# Side-chain replacements in a minibinder against long-chain-fatty-acid--CoA ligase

The target was long-chain-fatty-acid--CoA ligase.

Target sequence: MDSRVVNPETLEEVGVGEEGEIVSSGPQVMKGYWNRPEADEEAFFERDGRRFLRTGDIGMRDEEGYFFMVDRLKRMINVSGYNVWPAEVESALYGHPAIQEAAVISIPDERSGEAAKAMVVLEEEEKGKVSEEEIVEWAKGRMAAYKYPRSVEFIDELPKSGTGKILWRELQEREQEKIAEAK

Starting binder sequence: QNVMFKLLDAYVKRVGNTYILNYTAFVRKIGEKTPQKVYVTVYIDEDDEDKDDEPLFRFYENLQILFQ

Predicted structure:
Amino acid sequence: MDSRVVNPETLEEVGVGEEGEIVSSGPQVMKGYWNRPEADEEAFFERDGRRFLRTGDIGMRDEEGYFFMVDRLKRMINVSGYNVWPAEVESALYGHPAIQEAAVISIPDERSGEAAKAMVVLEEEEKGKVSEEEIVEWAKGRMAAYKYPRSVEFIDELPKSGTGKILWRELQEREQEKIAEAK
Amino acid sequence: QNVMFKLLDAYVKRVGNTYILNYTAFVRKIGEKTPQKVYVTVYIDEDDEDKDDEPLFRFYENLQILFQ
Repeated sequence: MDSRVVNPETLEEVGVGEEGEIVSSGPQVMKGYWNRPEADEEAFFERDGRRFLRTGDIGMRDEEGYFFMVDRLKRMINVSGYNVWPAEVESALYGHPAIQEAAVISIPDERSGEAAKAMVVLEEEEKGKVSEEEIVEWAKGRMAAYKYPRSVEFIDELPKSGTGKILWRELQEREQEKIAEAK
Repeated sequence: QNVMFKLLDAYVKRVGNTYILNYTAFVRKIGEKTPQKVYVTVYIDEDDEDKDDEPLFRFYENLQILFQ
């Protein structure tokens, strides 16, 4: 089995310790994926005489060939050309004692193209004691300028699947509808 | 705790309405030298909202549970 980390736009291999899309080649990986009729034809590419599956998972590789997971490609937020990974921003937000749950989504921004927005569920005892702006300022002091969420919206609960996973795409779609309606 | 992995094999089977994802890997925690060989099986039903999730994401979730 041959696994690599590539730039998701150029499909060129990146160096050790550099973030990129994890791609894999092997007979059994190809078989398994084809049992899903909704599979995208652009999920594969040819390199070095092999057919690679694009996993859509973002990670990096170390000197010994071990992989770290970072996020999913489809969640990427492009802020002035920088890749912002919602999972990394979410992880940093959990450092705030008032935050019970958070999900980071993309919003349009005239200056940067896109910006991060955090949908936040507060701990019950913290409701009414902290403002959305206070969370933004707290994050601004702890993250790079392009990573911190430009806005925060408090909500009572995050939408979840039947298995309990946060439906970030549903949050994304709701936000896009709100923006369209405000115009 | 962060874990790192090196995939040795990965494949999926379909049995009725269930996808069975099988992974074989060497896994270790960051900062540890000795890897463990693991076999991970993930079950995904056709009506699972995450049935189209990225193949390594489900595997990695299982590793984090195993190596807590």

All structures and outcomes described here were predicted by a model, and none was measured in an experiment.

## 1. Y to L at position 11

In the starting binder, which served as the first parent, Y11 sat on the first strand and rested against target Q28. Replacing it with L was predicted to be neutral, and the parent was kept. L11 found no consistent partner on the target, which suggested that the ring's contact with Q28 contributed little.

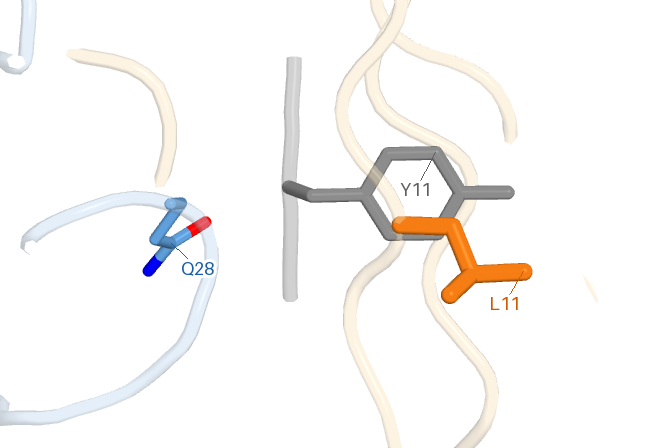
Y to L at position 11 beside target Q28, with the old side chain in gray, the new one in orange and the target's residues in blue. Throughout, dashed lines are the polar contacts of just the one model drawn; the text counts only contacts that most of the models share.

## 2. R to K at position 58

R58, on the binder's helix, held its positive charge near that of target K165. With K in its place, predicted binding was unchanged, so R stayed. K58 lay near the same lysine, and any repulsion had probably been preserved.

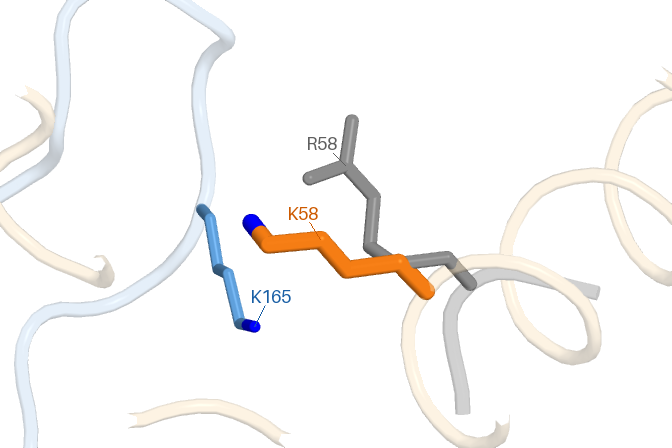
R to K at position 58, shown with target K165.

## 3. D to N at position 50

Binder loop residue D50 formed a salt bridge with target K165. The N variant scored level with the parent and was not carried forward. The uncharged amide only grazed K165, so this salt bridge appeared to be dispensable.

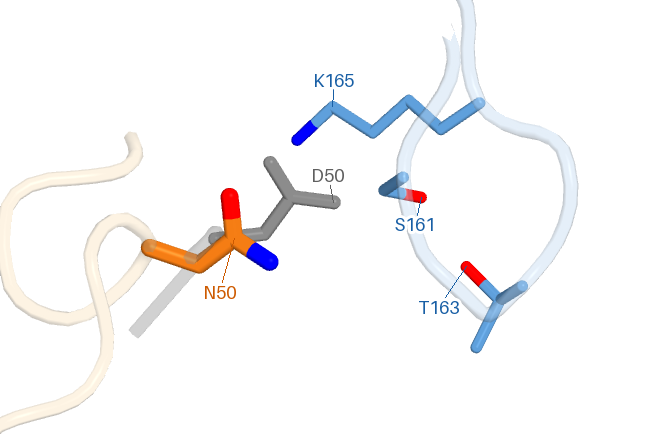
D to N at position 50, shown with target S161, T163 and K165.

## 4. F to W at position 57

On the binder's helix, F57 leaned against target R72. Predicted binding was improved by the replacement with W, and this variant became the parent.

W57 kept the R72 contact and also reached target D57, M69, V70 and D71, while its backbone hydrogen-bonded to D57. The larger indole probably covered a surface that the phenyl ring had left partly open. Contacts shifted elsewhere too: binder L21 met target Y33, and binder D52 exchanged a salt bridge with target R36 for one with R169.

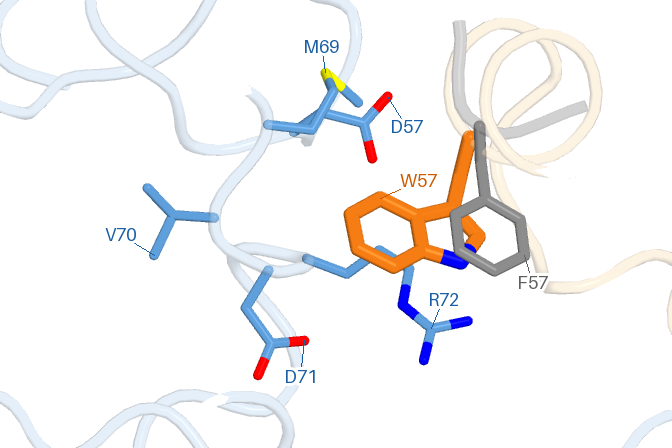
F to W at position 57, shown with target D57, M69, V70, D71 and R72.

## 5. D to E at position 52

In the new parent, loop residue D52 lay against target R169 and formed a salt bridge with it. Lengthening it to E was predicted to be harmless but brought no gain, and D was retained. E52 kept the bridge and added a hydrogen bond from its backbone to target K74. Either acid seemed able to reach the arginine.

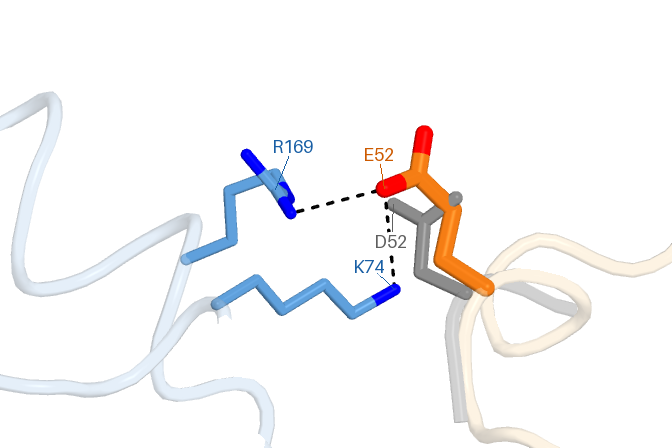
D to E at position 52, shown with target K74 and R169.

## 6. F to P at position 26

F26, on the binder's second strand, was in contact with target Y66. The P variant scored far below the parent and was dropped.

The model could not place this binder on the target with confidence, so no new contacts could be assigned. Proline lacks the backbone NH used in strand pairing and restricts the backbone's shape. It may therefore have disturbed the binder's sheet as well as removing an aromatic contact.

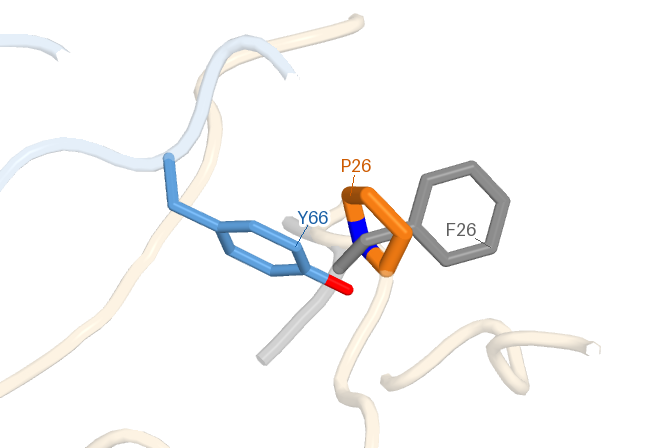
F to P at position 26, shown with target Y66.

## 7. L to W at position 8

L8, on the binder's first strand, made only glancing contact with target M1. By the model, the W variant was no more or less likely to bind, and the parent stood. W8 also just brushed M1, so the added bulk apparently found little surface to cover.

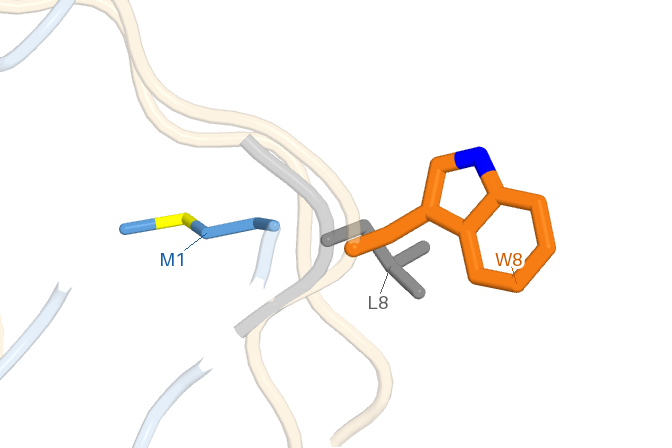
L to W at position 8, shown with target M1.

## 8. R to N at position 14

Further along that strand, binder R14 was scarcely in contact with target N35. Replacement with N left predicted binding unchanged and was not adopted. N14 was just as marginal, which suggested that neither length nor positive charge mattered much here.

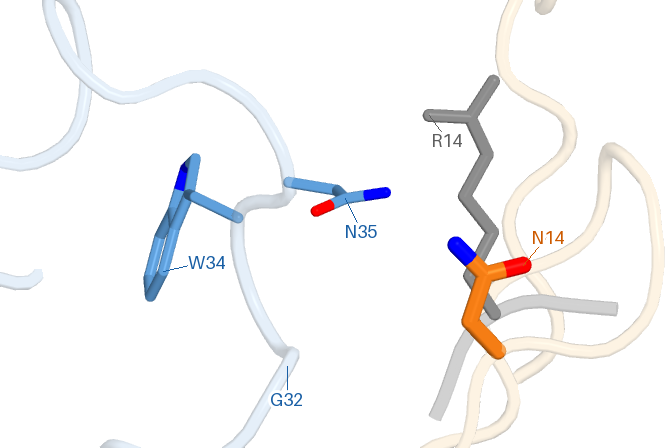
R to N at position 14, shown with target G32, W34 and N35.

## 9. E to Q at position 46

E46, in a binder loop, skimmed target R36. Exchanging the acid for its amide, Q, was predicted to be neutral, and E remained. Q46 had no persistent target contact. The original charges had probably been too loosely associated for their attraction to count.

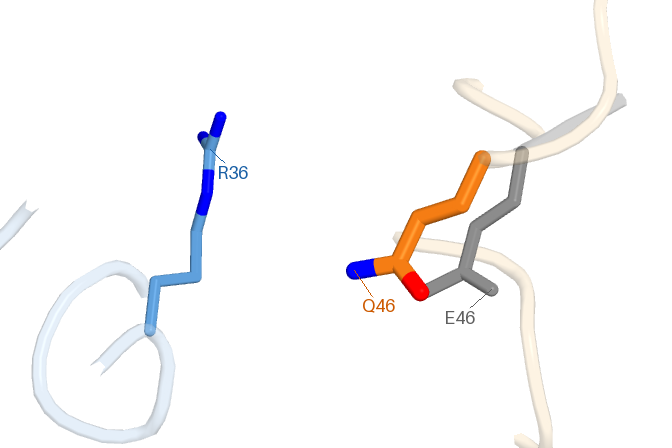
E to Q at position 46, shown with target R36.

## 10. R to K at position 58

This replacement was repeated in the parent carrying W57, where helix residue R58 still lay near target K165. The variant scored about the same as the parent and was set aside. This time K58 had no regular contact with the target, so easing the proximity of like charges seemed to offer no net benefit.

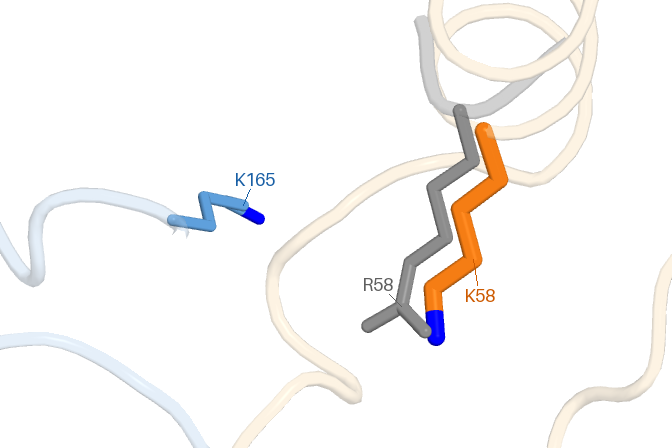
R to K at position 58, shown with target K165.

## 11. M to Q at position 4

Early in the binder's first strand, M4 rested on target Y66. Predicted binding was unchanged with Q, and M was kept. Q4 touched target Y66 and F68 and hydrogen-bonded to D62. That bond may only have repaid the cost of taking a polar group out of water.

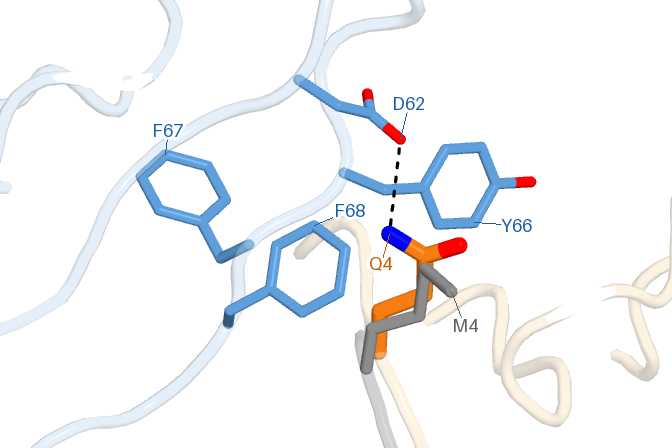
M to Q at position 4, shown with target D62, Y66, F67 and F68.

## 12. L to Y at position 21

L21, on the binder's second strand, touched target Y33. The replacement with Y was predicted to be beneficial and was carried forward alongside W57.

Y21 lay against target W34 instead. Binder A10 and V12 also gained contact with W34, and binder Y19 met target R36, while binder P55 lost contact with Y33 and W34. A flat aromatic ring probably suited the target's indole better than a branched leucine, and it may have helped both strands settle against this target loop.

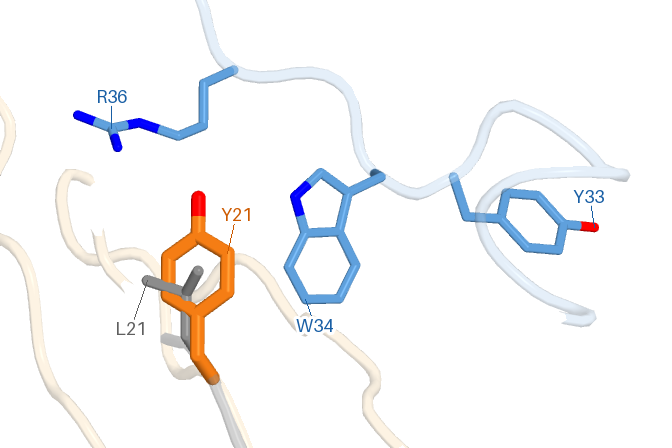
L to Y at position 21, shown with target Y33, W34 and R36.

## 13. E to T at position 54

Binder loop residue E54 lay against target G56 and D57 and formed a salt bridge with target K74. The T variant scored above the parent and took its place, retaining Y21 and W57.

T54 touched target D57 and hydrogen-bonded to it. Binder D52 took over the salt bridge to K74 and settled against target W168 and R169. The likely reason for the gain was that an acid beside another acid had given way to a small, neutral hydrogen-bond donor, without leaving K74 unpaired.

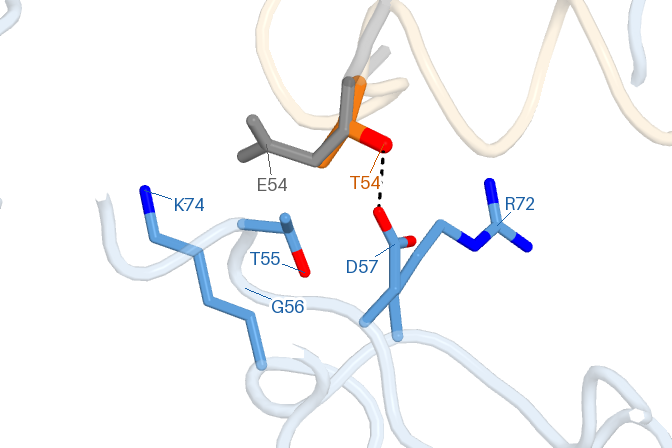
E to T at position 54, shown with target T55, G56, D57, R72 and K74.

## 14. F to Y at position 5

On the binder's first strand, F5 made a backbone-to-backbone hydrogen bond with target F67, and its side chain lay against F67 and M69. The Y variant was predicted to be neither helpful nor harmful, so F stayed. Y5 preserved all of these contacts. The backbone pairing and the ring presumably did the work, with little added by the hydroxyl.

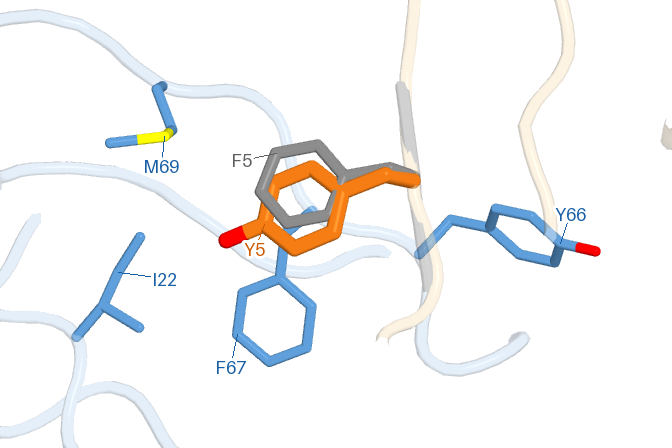
F to Y at position 5, shown with target I22, Y66, F67 and M69.

## 15. K to Y at position 6

Next on the strand, binder K6 hydrogen-bonded to the backbone of target E64 and ran alongside G65 and Y66. With Y there, the design scored on a par with the parent, which was retained. Y6 lost the hydrogen bond but still touched G65 and Y66. Either the bond was worth little or the ring made up for it.

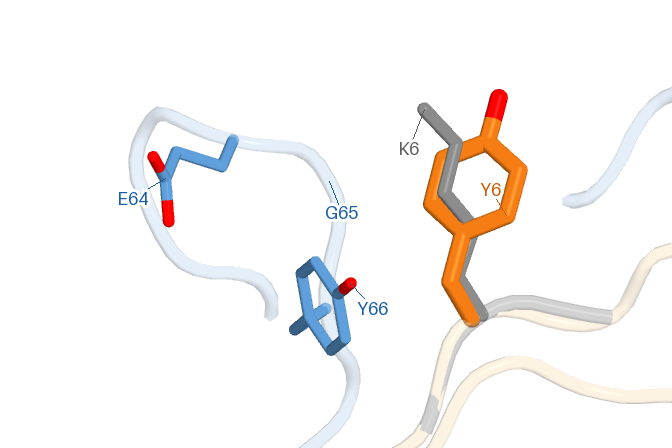
K to Y at position 6, shown with target E64, G65 and Y66.

## 16. W to R at position 57

In the parent, helix residue W57 covered target M69, V70, D71 and R72. By the model, the R variant was far less likely to bind, and W was kept.

R57 formed a salt bridge with target D57, hydrogen-bonded to the backbone of D71 and still touched M69, D71 and R72. However, it lost V70 and brought a positive charge close to R72. Binder V12 also lost its contacts with target Q28 and W34, and binder D52 its bridge to target K74. The new polar bonds probably could not offset the repulsion and the loss of a broad aromatic surface.

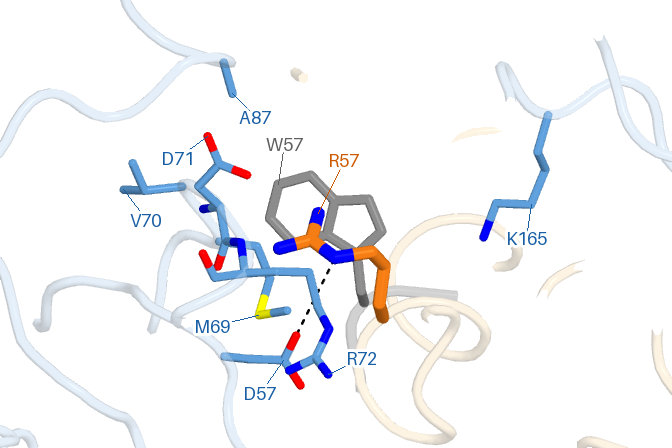
W to R at position 57, shown with target D57, M69, V70, D71, R72, A87 and K165.

## The final design and what the predictions favored

The best design was variant 13, which combined F to W at position 57, L to Y at position 21 and E to T at position 54. It scored far above the starting binder, and its interface was predicted with confidence.

Final binder sequence: QNVMFKLLDAYVKRVGNTYIYNYTAFVRKIGEKTPQKVYVTVYIDEDDEDKDDTPLWRFYENLQILFQ

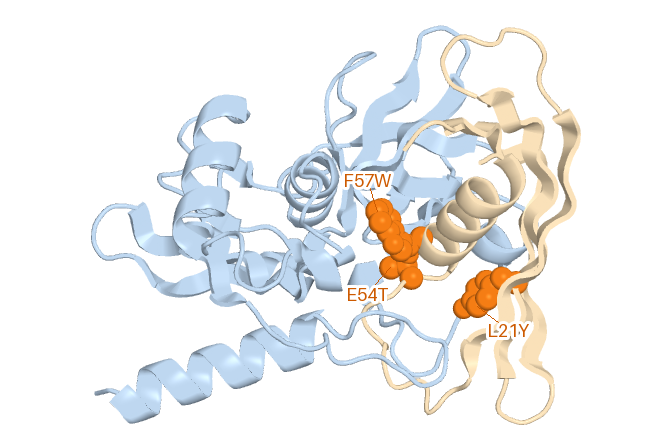
The whole final complex, with the target in pale blue, the binder in pale orange and the side chains that differ from the start as orange spheres.

Much of the modelled interface lay along the target's stretch from D62 to R72. Binder F5 paired with the backbone of target F67, and binder M4, F26 and I30 covered target Y66 and F68 between them. Binder L56 and Y60 met target M69, while binder R28 formed salt bridges with target D62 and E64. Positions 28, 30, 56 and 60 were never varied, so their preferences remained untested.

The predictions favored a large aromatic side chain at binder position 57, over target M69 to R72, and an aromatic ring at position 21, against target W34. At position 54 they favored a small, neutral hydrogen-bond donor facing target D57. Either F or Y served at position 5, and either acid served at position 52 opposite target R169. The replacements tried at positions 4, 6, 8, 11, 14, 46, 50 and 58 made little predicted difference, even when a hydrogen bond or salt bridge was gained or lost.

The model strongly disfavored proline in the strand at position 26 and arginine at position 57 beside target R72. It also argued against keeping glutamate at position 54, next to the negative charge of target D57.